The site on Rof, a transcriptional antiterminator from Gammaproteobacteria incertae sedis, poses a problem of mixed chemistry. Greasy side chains and carboxylates lie close together across a helix, nearby strands and loops, and a partner that covers them must make up for the water it displaces. The candidate is a 66-residue minibinder that presents two helices. All structures and binding outcomes here are computed, and none is measured.

Target sequence: MSDDYTPIDCGLYSRFEVAIMHRCRLRLSWSDVTGTAHIDTVMPLDLETREGSEYLIAESSLGDAIRLRLDLITSFDPVDECIE

Starting binder: NQRRQRAYAAIYNFFRRLAENIAEEIRSSGLSDEEIREKLEELYEEIDERMERHLEREERWLEQQQ

At the outset, the binder's first helix lays Phe14, Phe15, Leu18 and Ile22 along the target helix from Ser14 to His22. Its second helix extends from the target's Met21 to Pro7, offering a row of arginines along the way. Each variant is compared with the parent sequence, the best design up to that point.

Under E46L, I47Y and R50Y, predicted affinity moves sharply downward. In the parent sequence, all three second-helix residues lie against the target's Met21, and binder Arg50 also forms salt bridges with target Glu17 and Asp46 and hydrogen-bonds to the backbone of Leu45. The variant cannot be placed reliably. Tyrosine has no positive charge to offer those carboxylates, a plausible cause, though crowding around the methionine could also contribute.

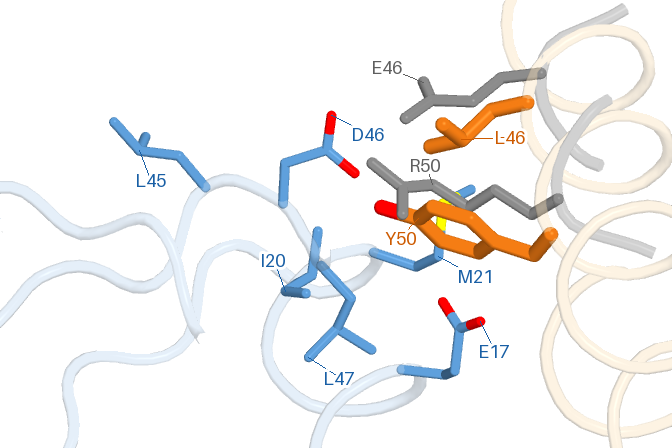
R50Y and E46L overlaid on the parent pose near target Glu17, Met21 and Asp46, with old side chains gray, new ones orange and target residues blue. Only one of the repeated predictions is pictured each time, with dashes for its possible hydrogen bonds; the text follows the consensus of the predictions, so the two can differ.

Looked at F14W, L43F and E58D today. Predicted call: reduces binding. The binder's Trp14 covers the same target residues as phenylalanine did, Ser14, Glu17 and Val18, while its neighbor Phe15 loses hold of Glu17. Binder position 43 gives up a faint touch on target Met21, and position 58 still only grazes Cys10. The larger rings find no new partners and may disturb the existing fit.

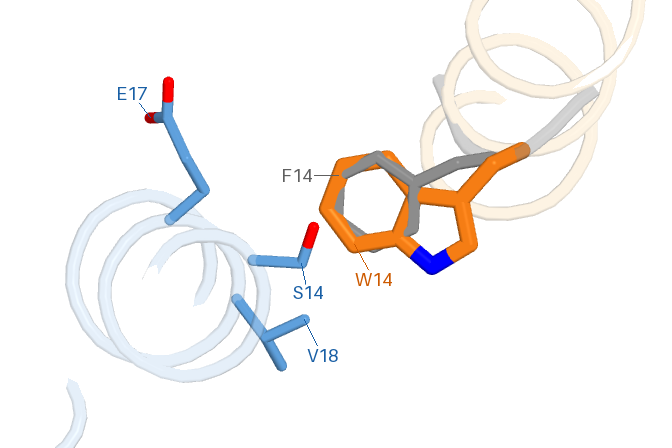
F14W beside target Ser14, Glu17 and Val18.

Here R57H and R60Q are examined. Predicted binding is greatly diminished, and no dependable pose emerges. Both binder arginines had paired with the target's Glu54. Arg57 also lay against target Tyr13 and hydrogen-bonded to the Ile8 backbone, while Arg60 hydrogen-bonded to Thr49. Histidine and glutamine are shorter and mostly or wholly uncharged, so the pair probably leaves that carboxylate without a partner.

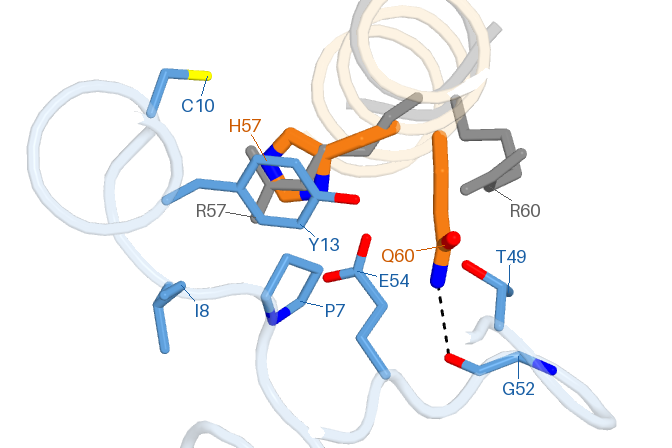
R57H and R60Q near target Ile8, Tyr13, Thr49 and Glu54.

Entry for I22A and R60S; relative to the parent sequence, modelled binding deteriorates severely. Binder Ile22 had rested on the target's Met21 and His22, and alanine offers much less surface to cover them. Serine at binder position 60 lacks the reach and charge that served target Thr49 and Glu54. With the complex now uncertain, the two effects cannot be separated.

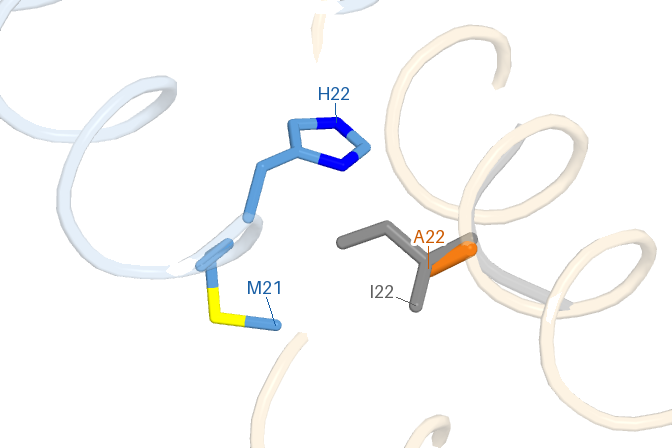
I22A beside target Met21 and His22.

The E25A, E46D, R53F variant is predicted to be a far weaker binder than the parent sequence, and its position on the target is unresolved. Binder Glu25 had only brushed target His22 and Ile83, and binder Glu46 had leaned on Met21. Binder Arg53 supplied a salt bridge to the target's Asp46 and a hydrogen bond to its Leu47 backbone. Phenylalanine can make neither, which makes that change the leading suspect.

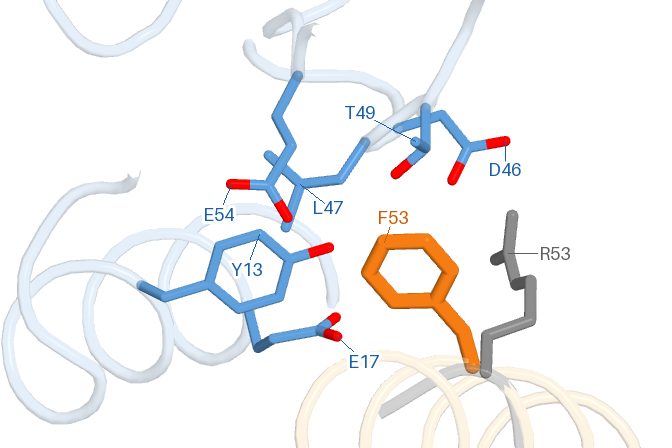
R53F overlaid on the parent pose near target Asp46 and Leu47.

Under L18K and L43V, expected affinity falls steeply, leaving no credible pose. Leu18, on the binder's first helix, had sat against the target's Val18 and Met21, whereas binder Leu43 hardly reached Met21. Lysine at 18 would bring a charge onto a nonpolar patch, and the cost of stripping away its water is a likely explanation.

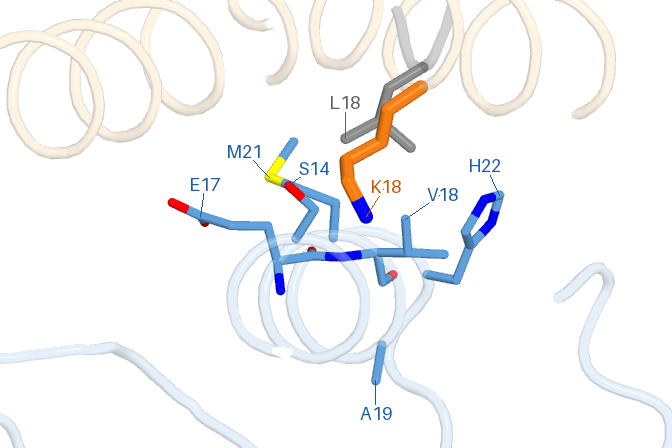
L18K overlaid on the parent pose near target Val18 and Met21.

Looked at I22V and H54M today. Predicted call: enhances binding. The binder's Val22 keeps isoleucine's contacts with target Met21 and His22. On the second helix, Met54 lies against target Tyr13 and Glu17, where histidine had met Tyr13 and Ser14. Binder Glu25 also gains a hydrogen bond to target His22, and binder Arg50 settles against Glu17. A flexible, nonpolar methionine may suit the tyrosine ring and the carbon stem of the glutamate, although neither change is tested alone. Both enter the parent sequence.

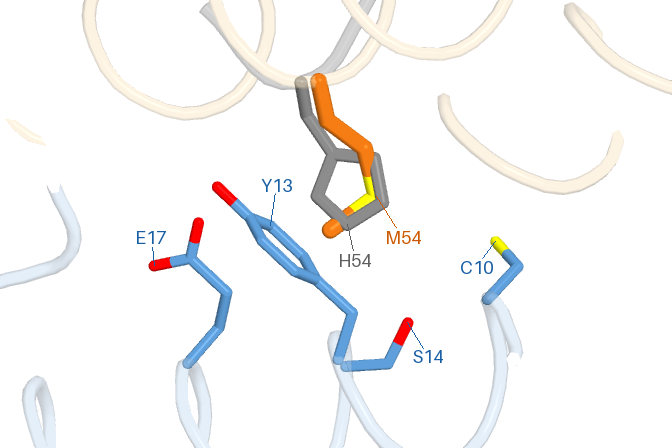
H54M among target Cys10, Tyr13, Ser14 and Glu17.

Here V22I, E25Q and M54Q are examined. Binding is strongly diminished in the prediction. The restored binder Ile22 still meets target Met21 and His22, but binder Gln25 loses the hydrogen bond to that histidine. Binder Gln54 keeps target Tyr13 and trades packing on Glu17 for a hydrogen bond to Ser14, while binder Arg60 regains a salt bridge to Glu54. These added polar contacts apparently do not repay what is lost.

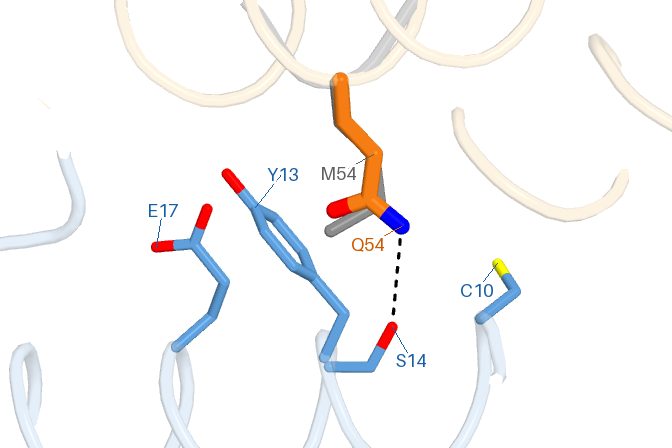
M54Q among target Cys10, Tyr13, Ser14 and Glu17.

Entry for R37D, E58A and W61M; relative to the parent sequence, computed binding improves. Binder positions 37 and 58 have no lasting target contact before or after. Near the end of the second helix, Met61 rests on the target's Pro7, which tryptophan had only skimmed in this parent. That closer nonpolar fit may help, as may alanine's preference for helices, even though binder Phe15 and Arg50 lose packing on target Glu17. All three changes are carried forward.

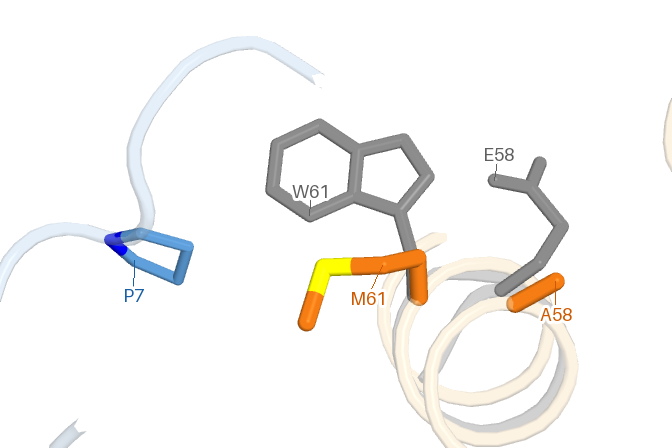
W61M and E58A, with target Pro7.

The N21D, E38R, E45R variant is about the same as the parent sequence in predicted binding, and is not adopted. Binder Asn21 had lain against the target's Ile83, while aspartate only grazes His22. Binder Phe15 and Arg50 recover their packing on target Glu17. The two charge reversals on the second helix make no steady contact with the target, which may be why they are tolerated.

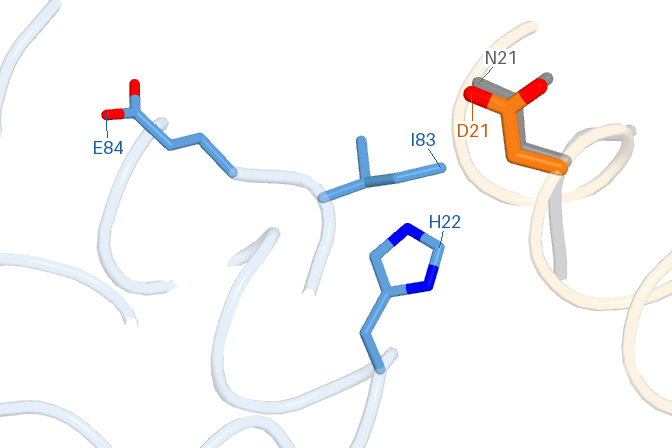
N21D near target His22, Ile83 and Glu84.

Under N21D, E46D and R57Q, modelled affinity moves far downward, and the binder has no trustworthy placement. N21D was tolerated in the previous variant, so suspicion falls on the other two. Glutamine at binder position 57 cannot reproduce arginine's salt bridge to target Glu54 and may fall short of the Ile8 backbone. Aspartate at binder position 46 shortens the side chain that had lain along target Met21.

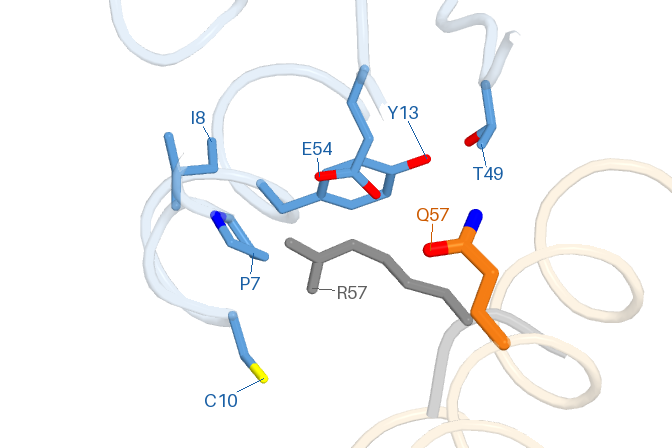
R57Q overlaid on the parent pose near target Ile8, Tyr13 and Glu54.

Looked at N21M and Q64K today. Predicted call: reduces binding. Binder Met21 merely brushes the target's His22 and Ile83, where asparagine had rested against Ile83. Binder position 64 stays at the fringe of target Pro7. Since aspartate at 21 also gave up the Ile83 contact in a variant that held level, the contacts do not account well for this decline.

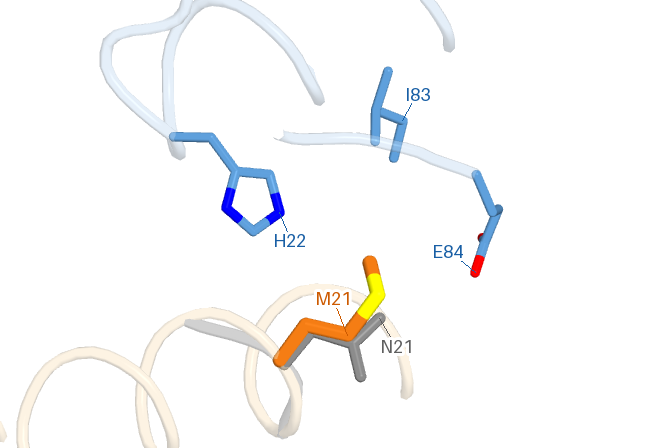
N21M near target His22, Ile83 and Glu84.

Here V22A and E25F are examined. Predicted binding is heavily diminished. Both first-helix positions let go of the target, ending the packing on its Met21 and His22 and the hydrogen bond to that histidine. The binder shifts: its Phe14 leaves target Glu17 and Val18 for Cys10 and Gly11, its Leu18 loses Val18, and its Arg50 finds a hydrogen bond to Ser14. Together, the original residues at 22 and 25 seem to hold this helix in register.

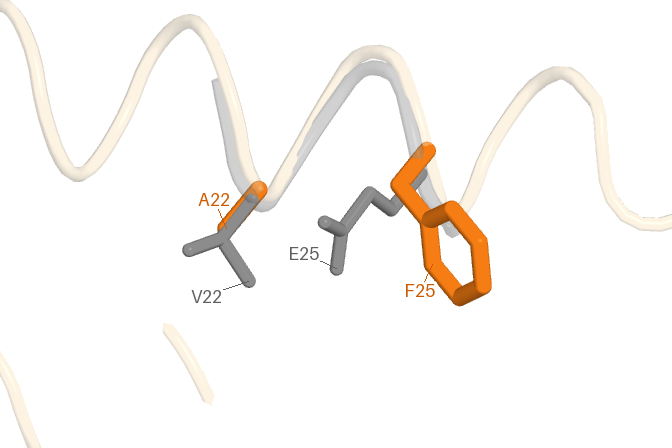
V22A and E25F, with the parent binder overlaid on the new pose and no target residue near enough to draw.

Entry for F14L and R57F; relative to the parent sequence, expected binding deteriorates drastically, with no well-defined complex. Leucine offers less surface than the binder's Phe14 spread over target Ser14, Glu17 and Val18. A ring at binder position 57 could in principle pack against target Tyr13, but cannot bond to Glu54 or the Ile8 backbone. As with histidine and glutamine there, the missing arginine is a plausible cause.

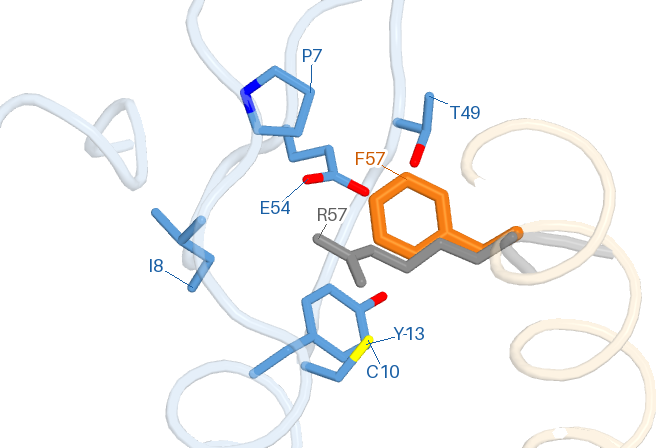
R57F overlaid on the parent pose near target Ile8, Tyr13 and Glu54.

The R17K, N21D, V22L variant is essentially no different from the parent sequence in computed binding, so the parent stays. Binder Leu22 covers target Met21 and His22 as valine did, suggesting that this spot accepts several branched nonpolar shapes. Binder position 17 remains out of contact. Binder Asp21 releases target Ile83 and binder Leu18 slips off Val18, with no evident net cost.

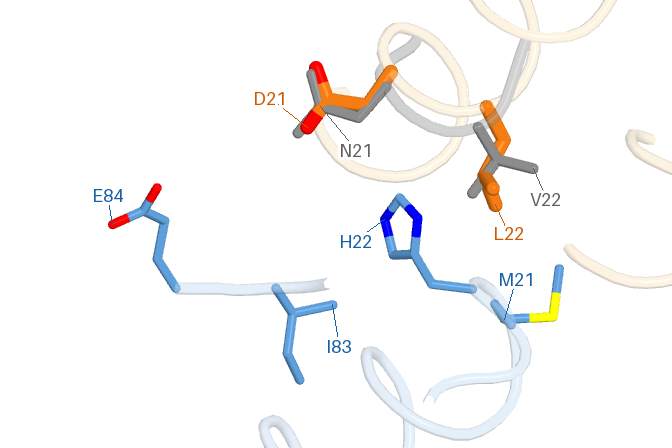
V22L and N21D near target Met21, His22 and Ile83.

Under I47P and R53Y, predicted affinity drops a long way, and the pose becomes indeterminate. Binder Ile47 had packed against the target's Met21, and proline, lacking a backbone NH, is likely to distort the middle of the second helix. Tyrosine at binder position 53, like phenylalanine earlier, cannot form the salt bridge to target Asp46. Either change could suffice.

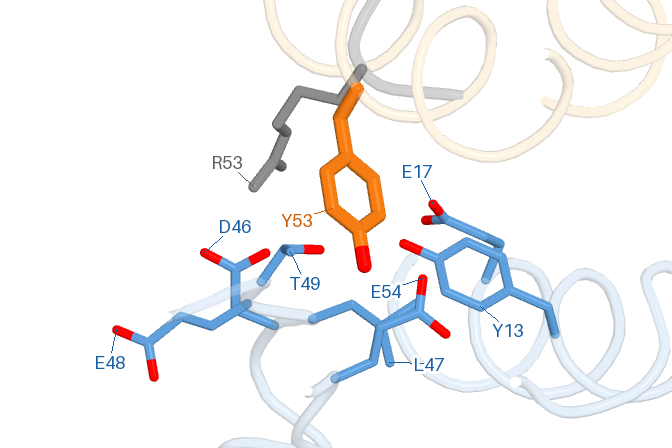
R53Y overlaid on the parent pose near target Asp46 and Leu47.

Looked at Y12E and E34R today. Predicted call: does little or nothing to binding, and the parent sequence is kept. Neither binder position engages the target before or after, and the only gain is binder Phe15 packing on target Glu17. Charge changes away from the contact face appear to matter little here.

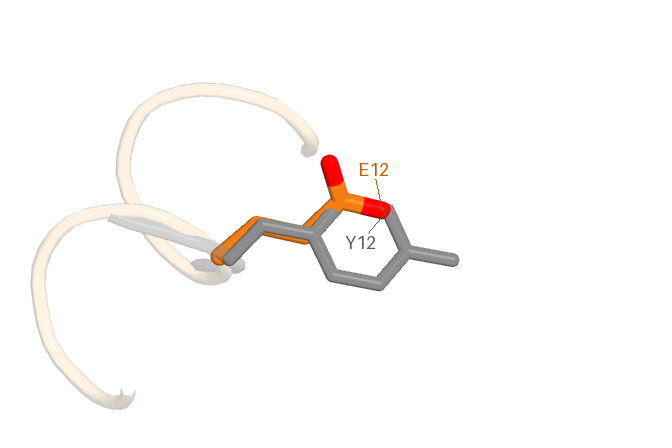
Y12E, with no target residue near enough to draw.

Here F15L, R60F and M61I are examined. Modelled binding is diminished. Binder Leu15 loses phenylalanine's light touch on target Glu17. Binder Phe60 abandons arginine's now marginal contacts with target Thr49 and Glu54 and lies against Pro7, which binder Ile61 also covers. More nonpolar contact on the proline brings no net benefit. Losing a positive charge near target Glu54 may matter, but the contacts leave the cause open.

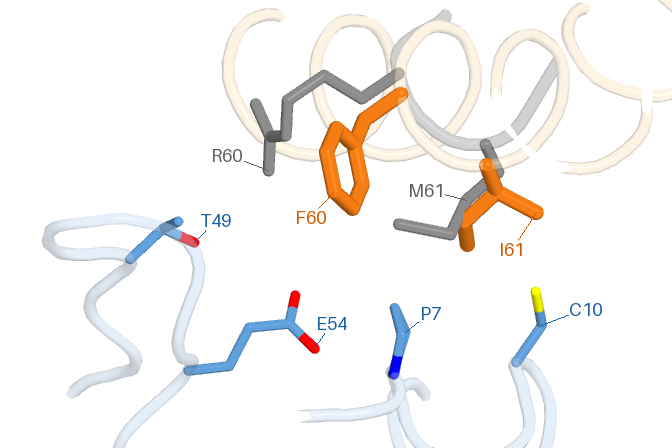
M61I and R60F near target Pro7, Thr49 and Glu54.

The best design overall carries I22V, R37D, H54M, E58A and W61M. It is predicted to bind far better than the starting design, with a confidently modelled interface.

Final binder: NQRRQRAYAAIYNFFRRLAENVAEEIRSSGLSDEEIDEKLEELYEEIDERMERMLERAERMLEQQQ

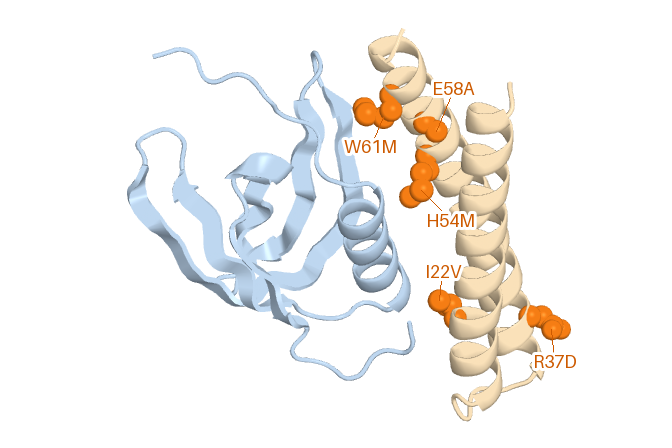
The final complex, with the target pale blue, the binder pale orange and side chains that differ from the start as orange spheres.

The predictions favor a binder that answers the target's carboxylates with long, positively charged side chains. Binder Arg50 pairs with target Glu17 and Asp46, Arg53 with Asp46, and Arg57 with Glu54, and each also hydrogen-bonds to the target backbone. Every variant replacing one of these loses its pose, although always alongside other changes. Binder Arg60 is less engaged, but no variant lacking it does well.

Around the target's Val18, Met21 and His22, the predictions favor nonpolar cover from binder Phe14, Leu18, Ile47 and a branched residue such as valine at 22, with Glu46 lying along the methionine and Glu25 hydrogen-bonding to the histidine. Methionine is favored at binder position 54, against target Tyr13 and Glu17, and at 61, against Pro7, though each arrived with companion changes.

The changes to avoid, on the same evidence, are aromatic or shorter neutral replacements for the central arginines, a charge at binder position 18, alanine at 22, aspartate at 46 and proline within the second helix. Binder positions away from the target, such as 12, 17, 34, 38 and 45, appear to leave the most freedom.